# Substitutions in a minibinder against RsbW

The target is the serine-protein kinase RsbW from Thermodesulfobacteriota.

Target sequence: MEAEGMIKLIIESRIENVSLIGGAVRGIANGLSFDEMSSYHLELCVVEAVSNATKHAYHSQAGHPVEVDILLFQDRITFKVSDTGESLEPKKVRLLRFDPQKLETLPESGMGLFIMHALMDEVNYETLSGRNTLTMSKFLRKQEQPN

Starting binder, the first template: MPSSSGSRRGRRRARIRELQREAAELLRRIQEYLQELRELADGQLENPIEEDPNGIAAYDANEVPEEILEVQNTVIDLIIALRFNRFLLRKLQQ

Co-folded model of the target and the binder:
């Protein structure tokens, strides 16, 4: 299956650049007629993926590229977030162990993989030849009856 | 029937209150399911491989029963709903 459209975004691995990617993704989602909640969810997933690459693959060091490929297919939109830093360990499972009596300590960030798996229809992570790629897809809805 | 800017301001305040009530309910449910998740993990899992100060622990994938992951998925769904609720509140309060 070939993509009907492709946008590639490349940023340096600086935390302040993460919001630029978020804005671009939400603008693209709005242009594809996703509703406000779905557009927010797509932005959230891509922002978390880029943040993971910046913080974990490169340890917040600037000067490393993070690439975001946005691929539109007939039935889905796919985001690929790539880096050349340290890879994630695929055999570990992460659990939330927050104190239920201290909900004010819930982090606003750092939950990216949990969120991606909950919101995206497909999520895959692989490392090949020193390149880490996180691939996320969301299926497009069929056209509905007129409003 | 509303016909003035005062009516629009009233509707905005009503929407804010509705979102605040929704947020409180989401937090209550998050607490409930986090408690369940903690009880299941304490009863069924040994020491984690890694534990960070943000309250996330790593385990060998073979050690975590699906029941625990299902409860966690519920917590994650609620947290996502809360984040969207907060996003909507920020837009209304600008």
């Amino acid at each position: 299956m070939e993509a009907e459209g492709m946008i590639k975004l490349i940023i340096e691995s600086r935390i302040e650049n993460v919001s630029l990617i978020g804005g671009a993704v939400r603008g693209i989602a709005n242009g594809l007629s996703f509703d406000e909640m779905s557009s927010y969810h797509l932005e959230l997933c891509v922002v978390e993926a880029v943040s993971n690459a910046t913080k974990h693959a490169y340890h917040s060091q600037a000067g490393h590229p993070v690439e975001v490929d946005i691929l539109l297919f007939q039935d889905r939109i796919t985001f690929k977030v790539s880096d050349t830093g340290e890879s994630l360990e695929p055999k570990k499972v992460r659990l939330l162990r927050f104190d239920p009596q201290k909900l004010e300590t819930l982090p606003e960030s750092g939950m990216g993989l949990f969120i991606m798996h909950a919101l995206m229809d497909e999520v895959n992570y692989e490392t090949l030849s020193g390149r880490n790629t996180l691939t996320m897809s969301k299926f497009l809805r069929k056209q509905e009856q007129p409003n | 029937m509303p016909s003035s800017s005062g009516s629009r301001r009233g509707r905005r305040r009503a929407r804010i209150r509705e979102l605040q009530r929704e947020a409180a309910e989401l937090l209550r449910r998050i607490q409930e399911y986090l408690q369940e998740l903690r009880e299941l993990a304490d009863g069924q899992l040994e020491n984690p491989i890694e534990e960070d100060p943000n309250g996330i622990a790593a385990y060998d994938a073979n050690e975590v029963p699906e029941e625990i992951l299902e409860v966690q998925n519920t917590v994650i769904d609620l947290i996502i709903a809360l984040r969207f609720n907060r996003f909507l509140l920020r837009k209304l309060q600008q």

Every structure and every effect on binding described here comes from computation, not from experiment.

## Step 1: Q72->R

When Q72->R is introduced into the template, predicted binding weakens. From the binder's second helix, Q72 hydrogen-bonds to the target backbone at R94 and L96. Arginine keeps the bond to R94 but loses contact with L96, which suggests that glutamine's shorter, neutral side chain better matches this stretch of backbone.

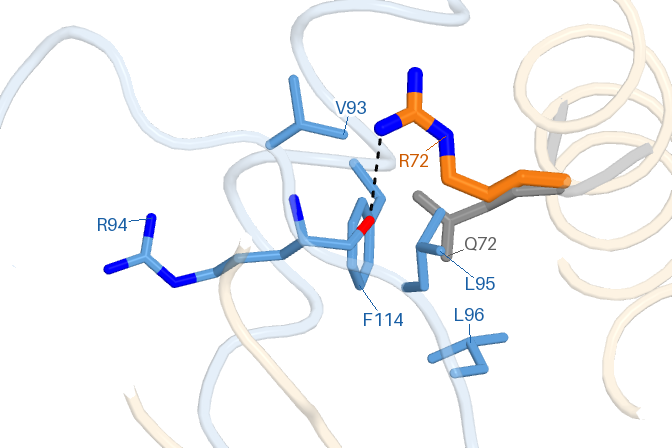
Q72->R beside target R94, L95, L96 and F114, with the old side chain gray, the new one orange and target residues blue. These views use one predicted model apiece and draw its polar contacts as dashes; the discussion ignores those that don't recur across predictions.

## Step 2: L27->F + R86->I

L27->F + R86->I is a predicted loss for binding. In the first helix, either residue at position 27 rests against target L103, while position 86 in the second helix has no lasting partner before or after. Elsewhere, binder Q31 and R83 lose hydrogen bonds to target Q101 and P107, respectively. Neither substitution can be blamed alone.

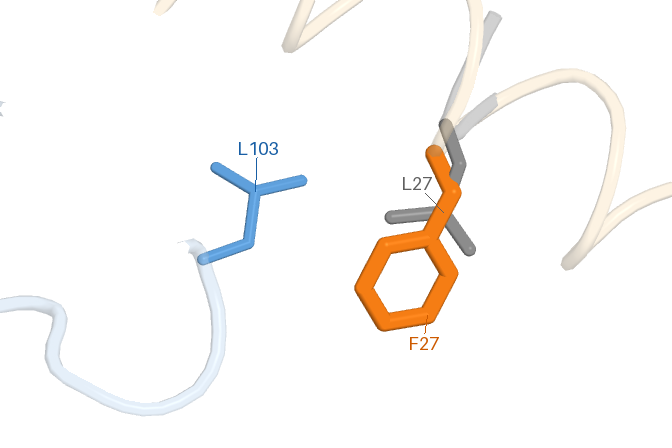
L27->F beside target L103.

## Step 3: F84->I

The modelled grip of the F84->I variant on the target loosens. F84, in the second helix, lies against target E36, M37 and Y40. Isoleucine retains M37 and reaches H41 but gives up E36 and Y40, so a broad ring probably covers this helical surface better.

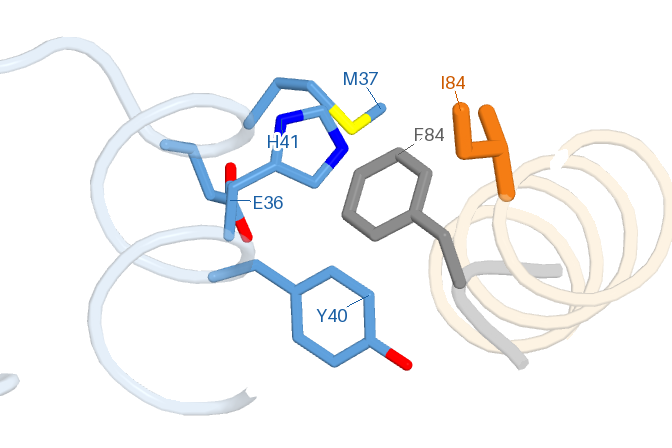
F84->I among target E36, M37, Y40 and H41.

## Step 4: G55->I + I80->S

With G55->I + I80->S, binding is expected to decrease relative to the template. In the second strand, position 55 trades a backbone hydrogen bond with target R97 for contact with R94. In the second helix, I80 touches target H41, I115 and L119, whereas serine reaches only L119. Poorer strand pairing and lost nonpolar contact may both contribute.

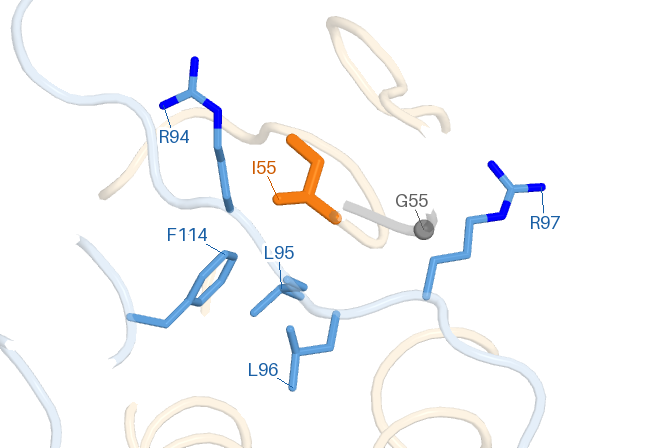
G55->I near target R94 and R97, with the old binder laid onto the new pose.

## Step 5: R83->F

Introducing R83->F weakens computed binding. R83, in the second helix, forms a salt bridge with target E48 and hydrogen-bonds to the backbone of P107 and E108. Phenylalanine settles against target Y40, P107, E108 and M111, but this packing apparently cannot replace the polar bonds.

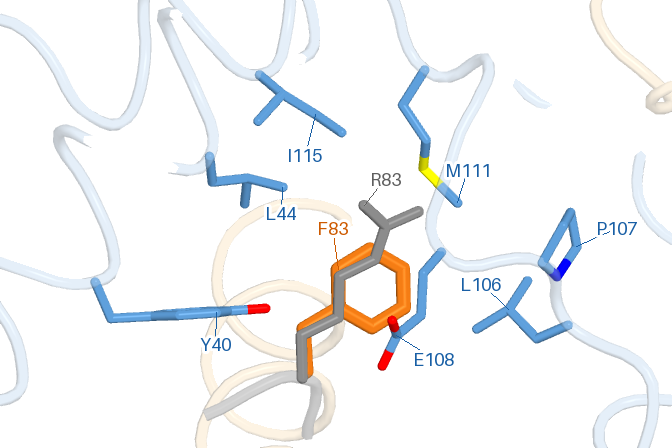
R83->F among target Y40, P107, E108 and M111.

## Step 6: N54->Y + A58->W

N54->Y + A58->W is a loss for modelled binding. Loop position 54 only grazes the target with either residue. In the second strand, tryptophan lies against target K92 and R94, which alanine hardly reaches. The contacts do not explain the decline.

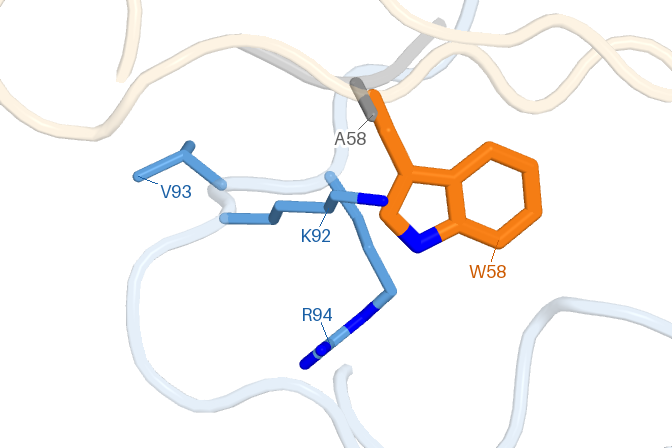
A58->W beside target K92, V93 and R94.

## Step 7: I76->V

The predicted grip of the I76->V variant neither tightens nor loosens appreciably. The shorter side chain in the second helix keeps target F114 and lets go of L96, a contact that seems dispensable here. The template retains isoleucine.

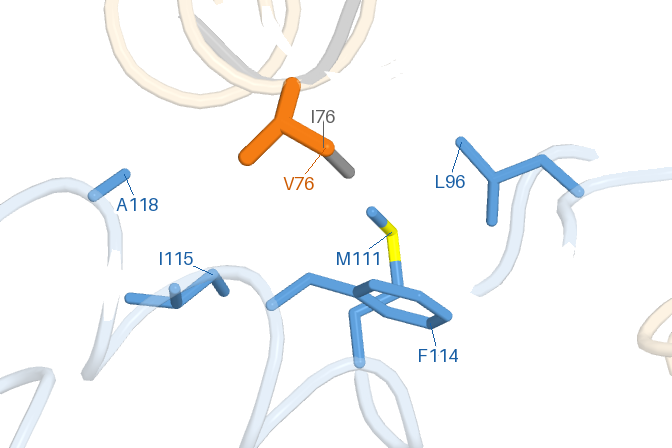
I76->V near target L96 and F114.

## Step 8: I56->V

With I56->V, binding is expected to stay about level with the template. Both branched side chains reach from the second strand to target R94 and F114, which probably explains the tolerance. The substitution is not carried forward.

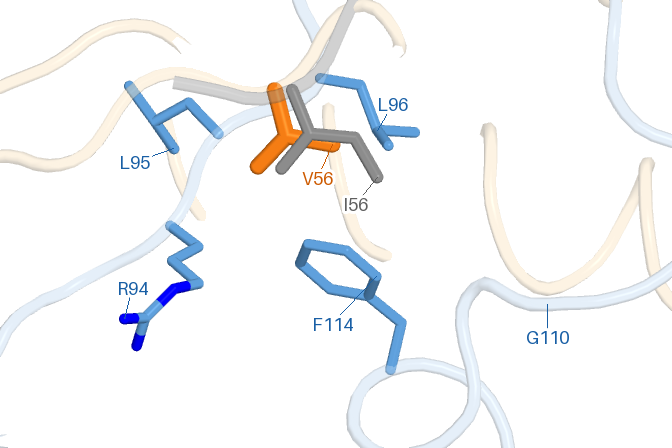
I56->V near target R94 and F114.

## Step 9: I80->W

When I80->W enters the template, predicted binding is greatly weakened. Tryptophan keeps target I115 and L119 and exchanges H41 for L44, while binder R83 loses its salt bridge to target E48. The bulky ring plausibly disturbs this neighbor, one helical turn away.

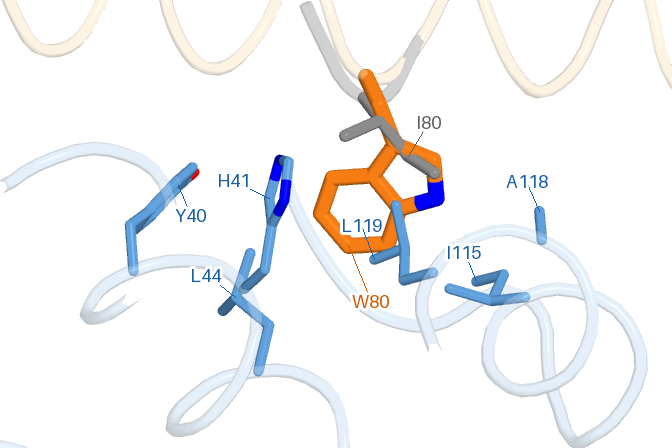
I80->W among target H41, L44, I115 and L119.

## Step 10: L34->Q + A61->P

L34->Q + A61->P is a predicted gain for binding, and the variant becomes the template. In the first helix, L34 touches only target P100. Glutamine keeps that contact, lies against L96 and F98, and hydrogen-bonds to the backbone of both. Proline firms up a glancing contact with target V93 and may stiffen its own loop. The new hydrogen bonds are an attractive explanation, but neither substitution is tested alone.

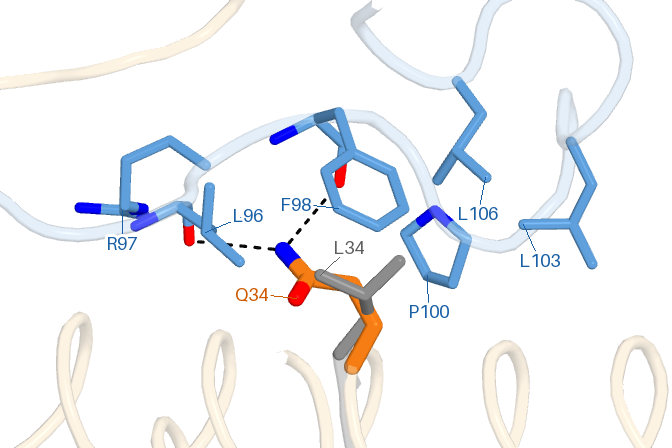
L34->Q beside target L96, F98 and P100.

## Step 11: N54->Y + R83->V

The computed grip of the N54->Y + R83->V variant loosens sharply, and the binder cannot be placed on the target with confidence. In the template, N54 merely brushes the target, whereas R83 pairs with target E48 and hydrogen-bonds to the E108 backbone. Valine's side chain can do neither, making it the likelier cause, though tyrosine may contribute.

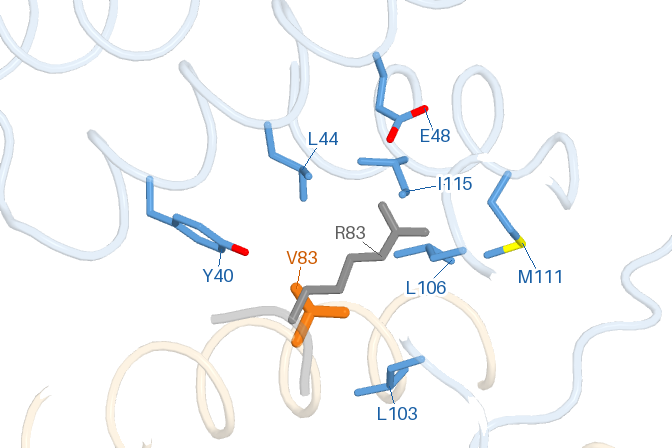
R83->V with target Y40, L44 and E48.

## Step 12: I56->V + A57->R

With I56->V + A57->R in the second strand, binding is expected to fall below the template's. I56 nestles against target R94, G110 and F114, but valine now makes only faint contacts. Position 57 keeps its backbone hydrogen bond with target L95. Since the earlier template tolerates valine, suspicion falls on arginine.

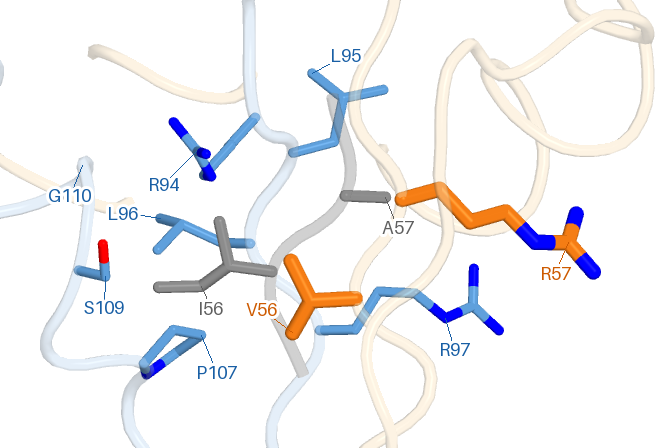
I56->V + A57->R near target R94, L95, R97 and G110.

## Step 13: A57->R

Introducing A57->R alone also weakens predicted binding. The backbone bond to target L95 survives, but the new side chain lies against target R97, and binder Q34 and L37 lose their packing against target L96. Charge repulsion, added bulk or both may be responsible.

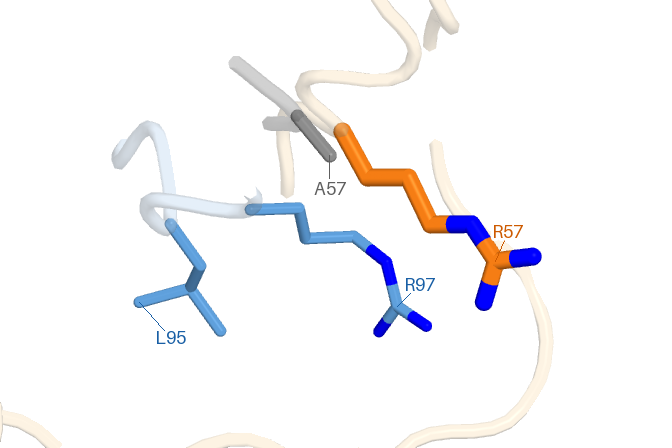
A57->R beside target L95 and R97.

## Step 14: R38->N

R38->N is a gain for computed binding and joins the template. R38, in the first helix, bonds to the backbone of target R97 but brings like charges together. Asparagine hydrogen-bonds to R97 and to the backbone of target F98, so the benefit probably comes from keeping polar contact without the repulsion. Nearby bonds rearrange: binder Q31 switches from target Q101 to the P100 backbone, and binder Q34 loses its bond to F98.

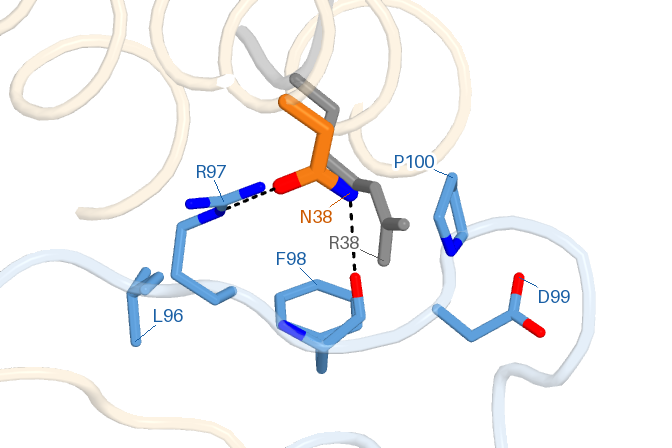
R38->N beside target R97, F98 and P100.

## Step 15: F87->Y

The modelled grip of the F87->Y variant is essentially unchanged. In the second helix, tyrosine preserves the ring's contacts with target E36 and Y40 and adds hydrogen bonds to R26 and E36. These may only repay the cost of taking polar groups out of water. The template keeps phenylalanine.

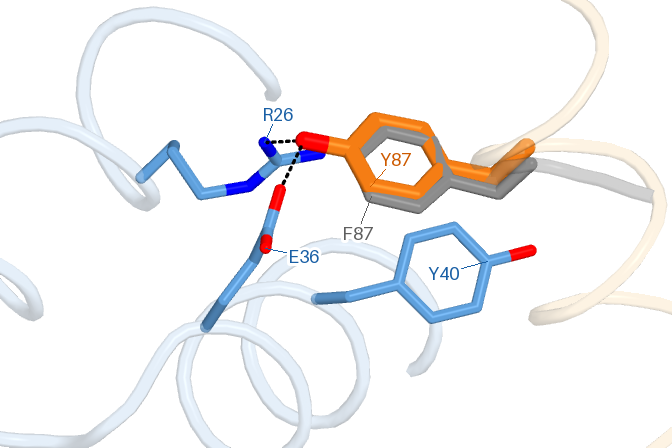
F87->Y beside target R26, E36 and Y40.

## Step 16: I56->H + A57->Y

With I56->H + A57->Y, binding is expected to decrease. Histidine leaves isoleucine's site among target R94, P107, G110 and F114 for L96 and the R97 backbone. Tyrosine keeps the strand pairing but leans on target R97, which loses its hydrogen bond to binder N38. Either the vacated site or crowding around R97 could account for the result.

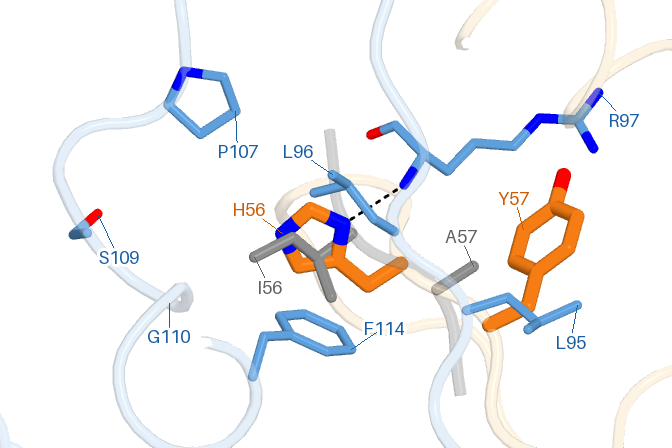
I56->H + A57->Y near target L95, L96, R97 and F114.

## Step 17: N38->R + I56->P

When N38->R + I56->P is introduced, predicted binding weakens. The restored arginine finds no stable partner, forfeiting asparagine's bonds to target R97 and F98. Proline, generally a poor fit for strands, retains only target R94. Step 14 suggests that the reversal is costly, but proline's share is unresolved.

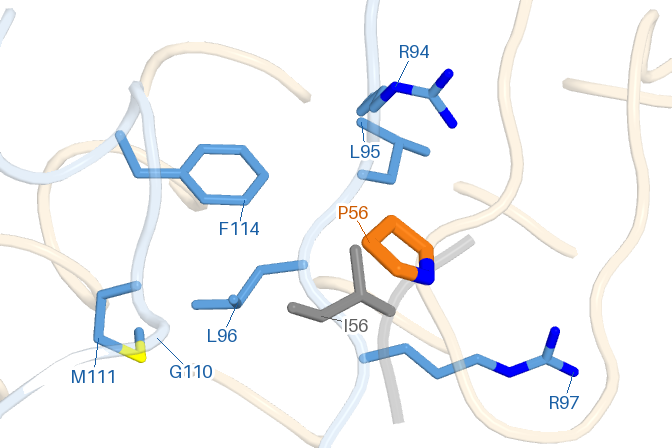
I56->P near target R94, G110 and F114.

## The resulting design

The best design carries L34->Q + R38->N + A61->P and is predicted to bind far better than the starting binder, with a confidently modelled interface.

Final sequence: MPSSSGSRRGRRRARIRELQREAAELLRRIQEYQQELNELADGQLENPIEEDPNGIAAYDPNEVPEEILEVQNTVIDLIIALRFNRFLLRKLQQ

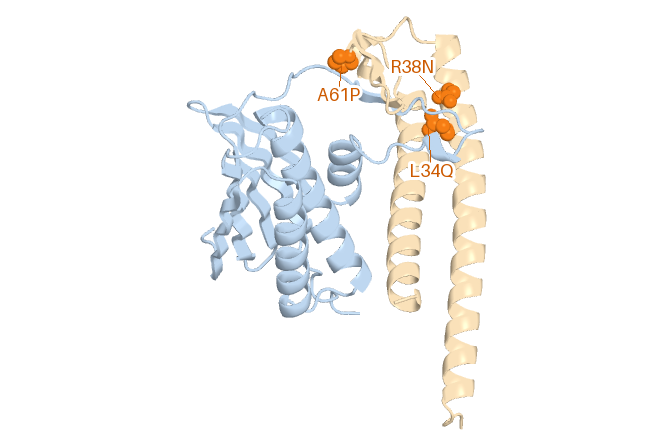
The final complex, with the target pale blue, the binder pale orange and side chains that differ from the start as orange spheres.

## What the predictions favor

The predictions favor a binder that follows the target's exposed backbone from V93 to P100. Binder G55, A57 and Y59 pair with it through their main chain, while the neutral amides of Q31, Q34, N38 and Q72 add side-chain hydrogen bonds. Proline at binder position 61 is favored in combination with Q34. Near target R97, which forms a salt bridge with binder D42, arginine is best avoided at binder positions 38 and 57, and 57 is best kept small.

Against the target's helices, the preferred binder residues are arginine at 83 to meet target E48, an aromatic ring at 84, and a medium-sized nonpolar side chain at 80, where tryptophan is strongly disfavored. Binder positions 56 and 76 suit branched nonpolar residues, each tolerating valine in the starting design, and 87 accepts phenylalanine or tyrosine. Extra bulk or extra hydrogen bonds do not by themselves ensure better predicted binding.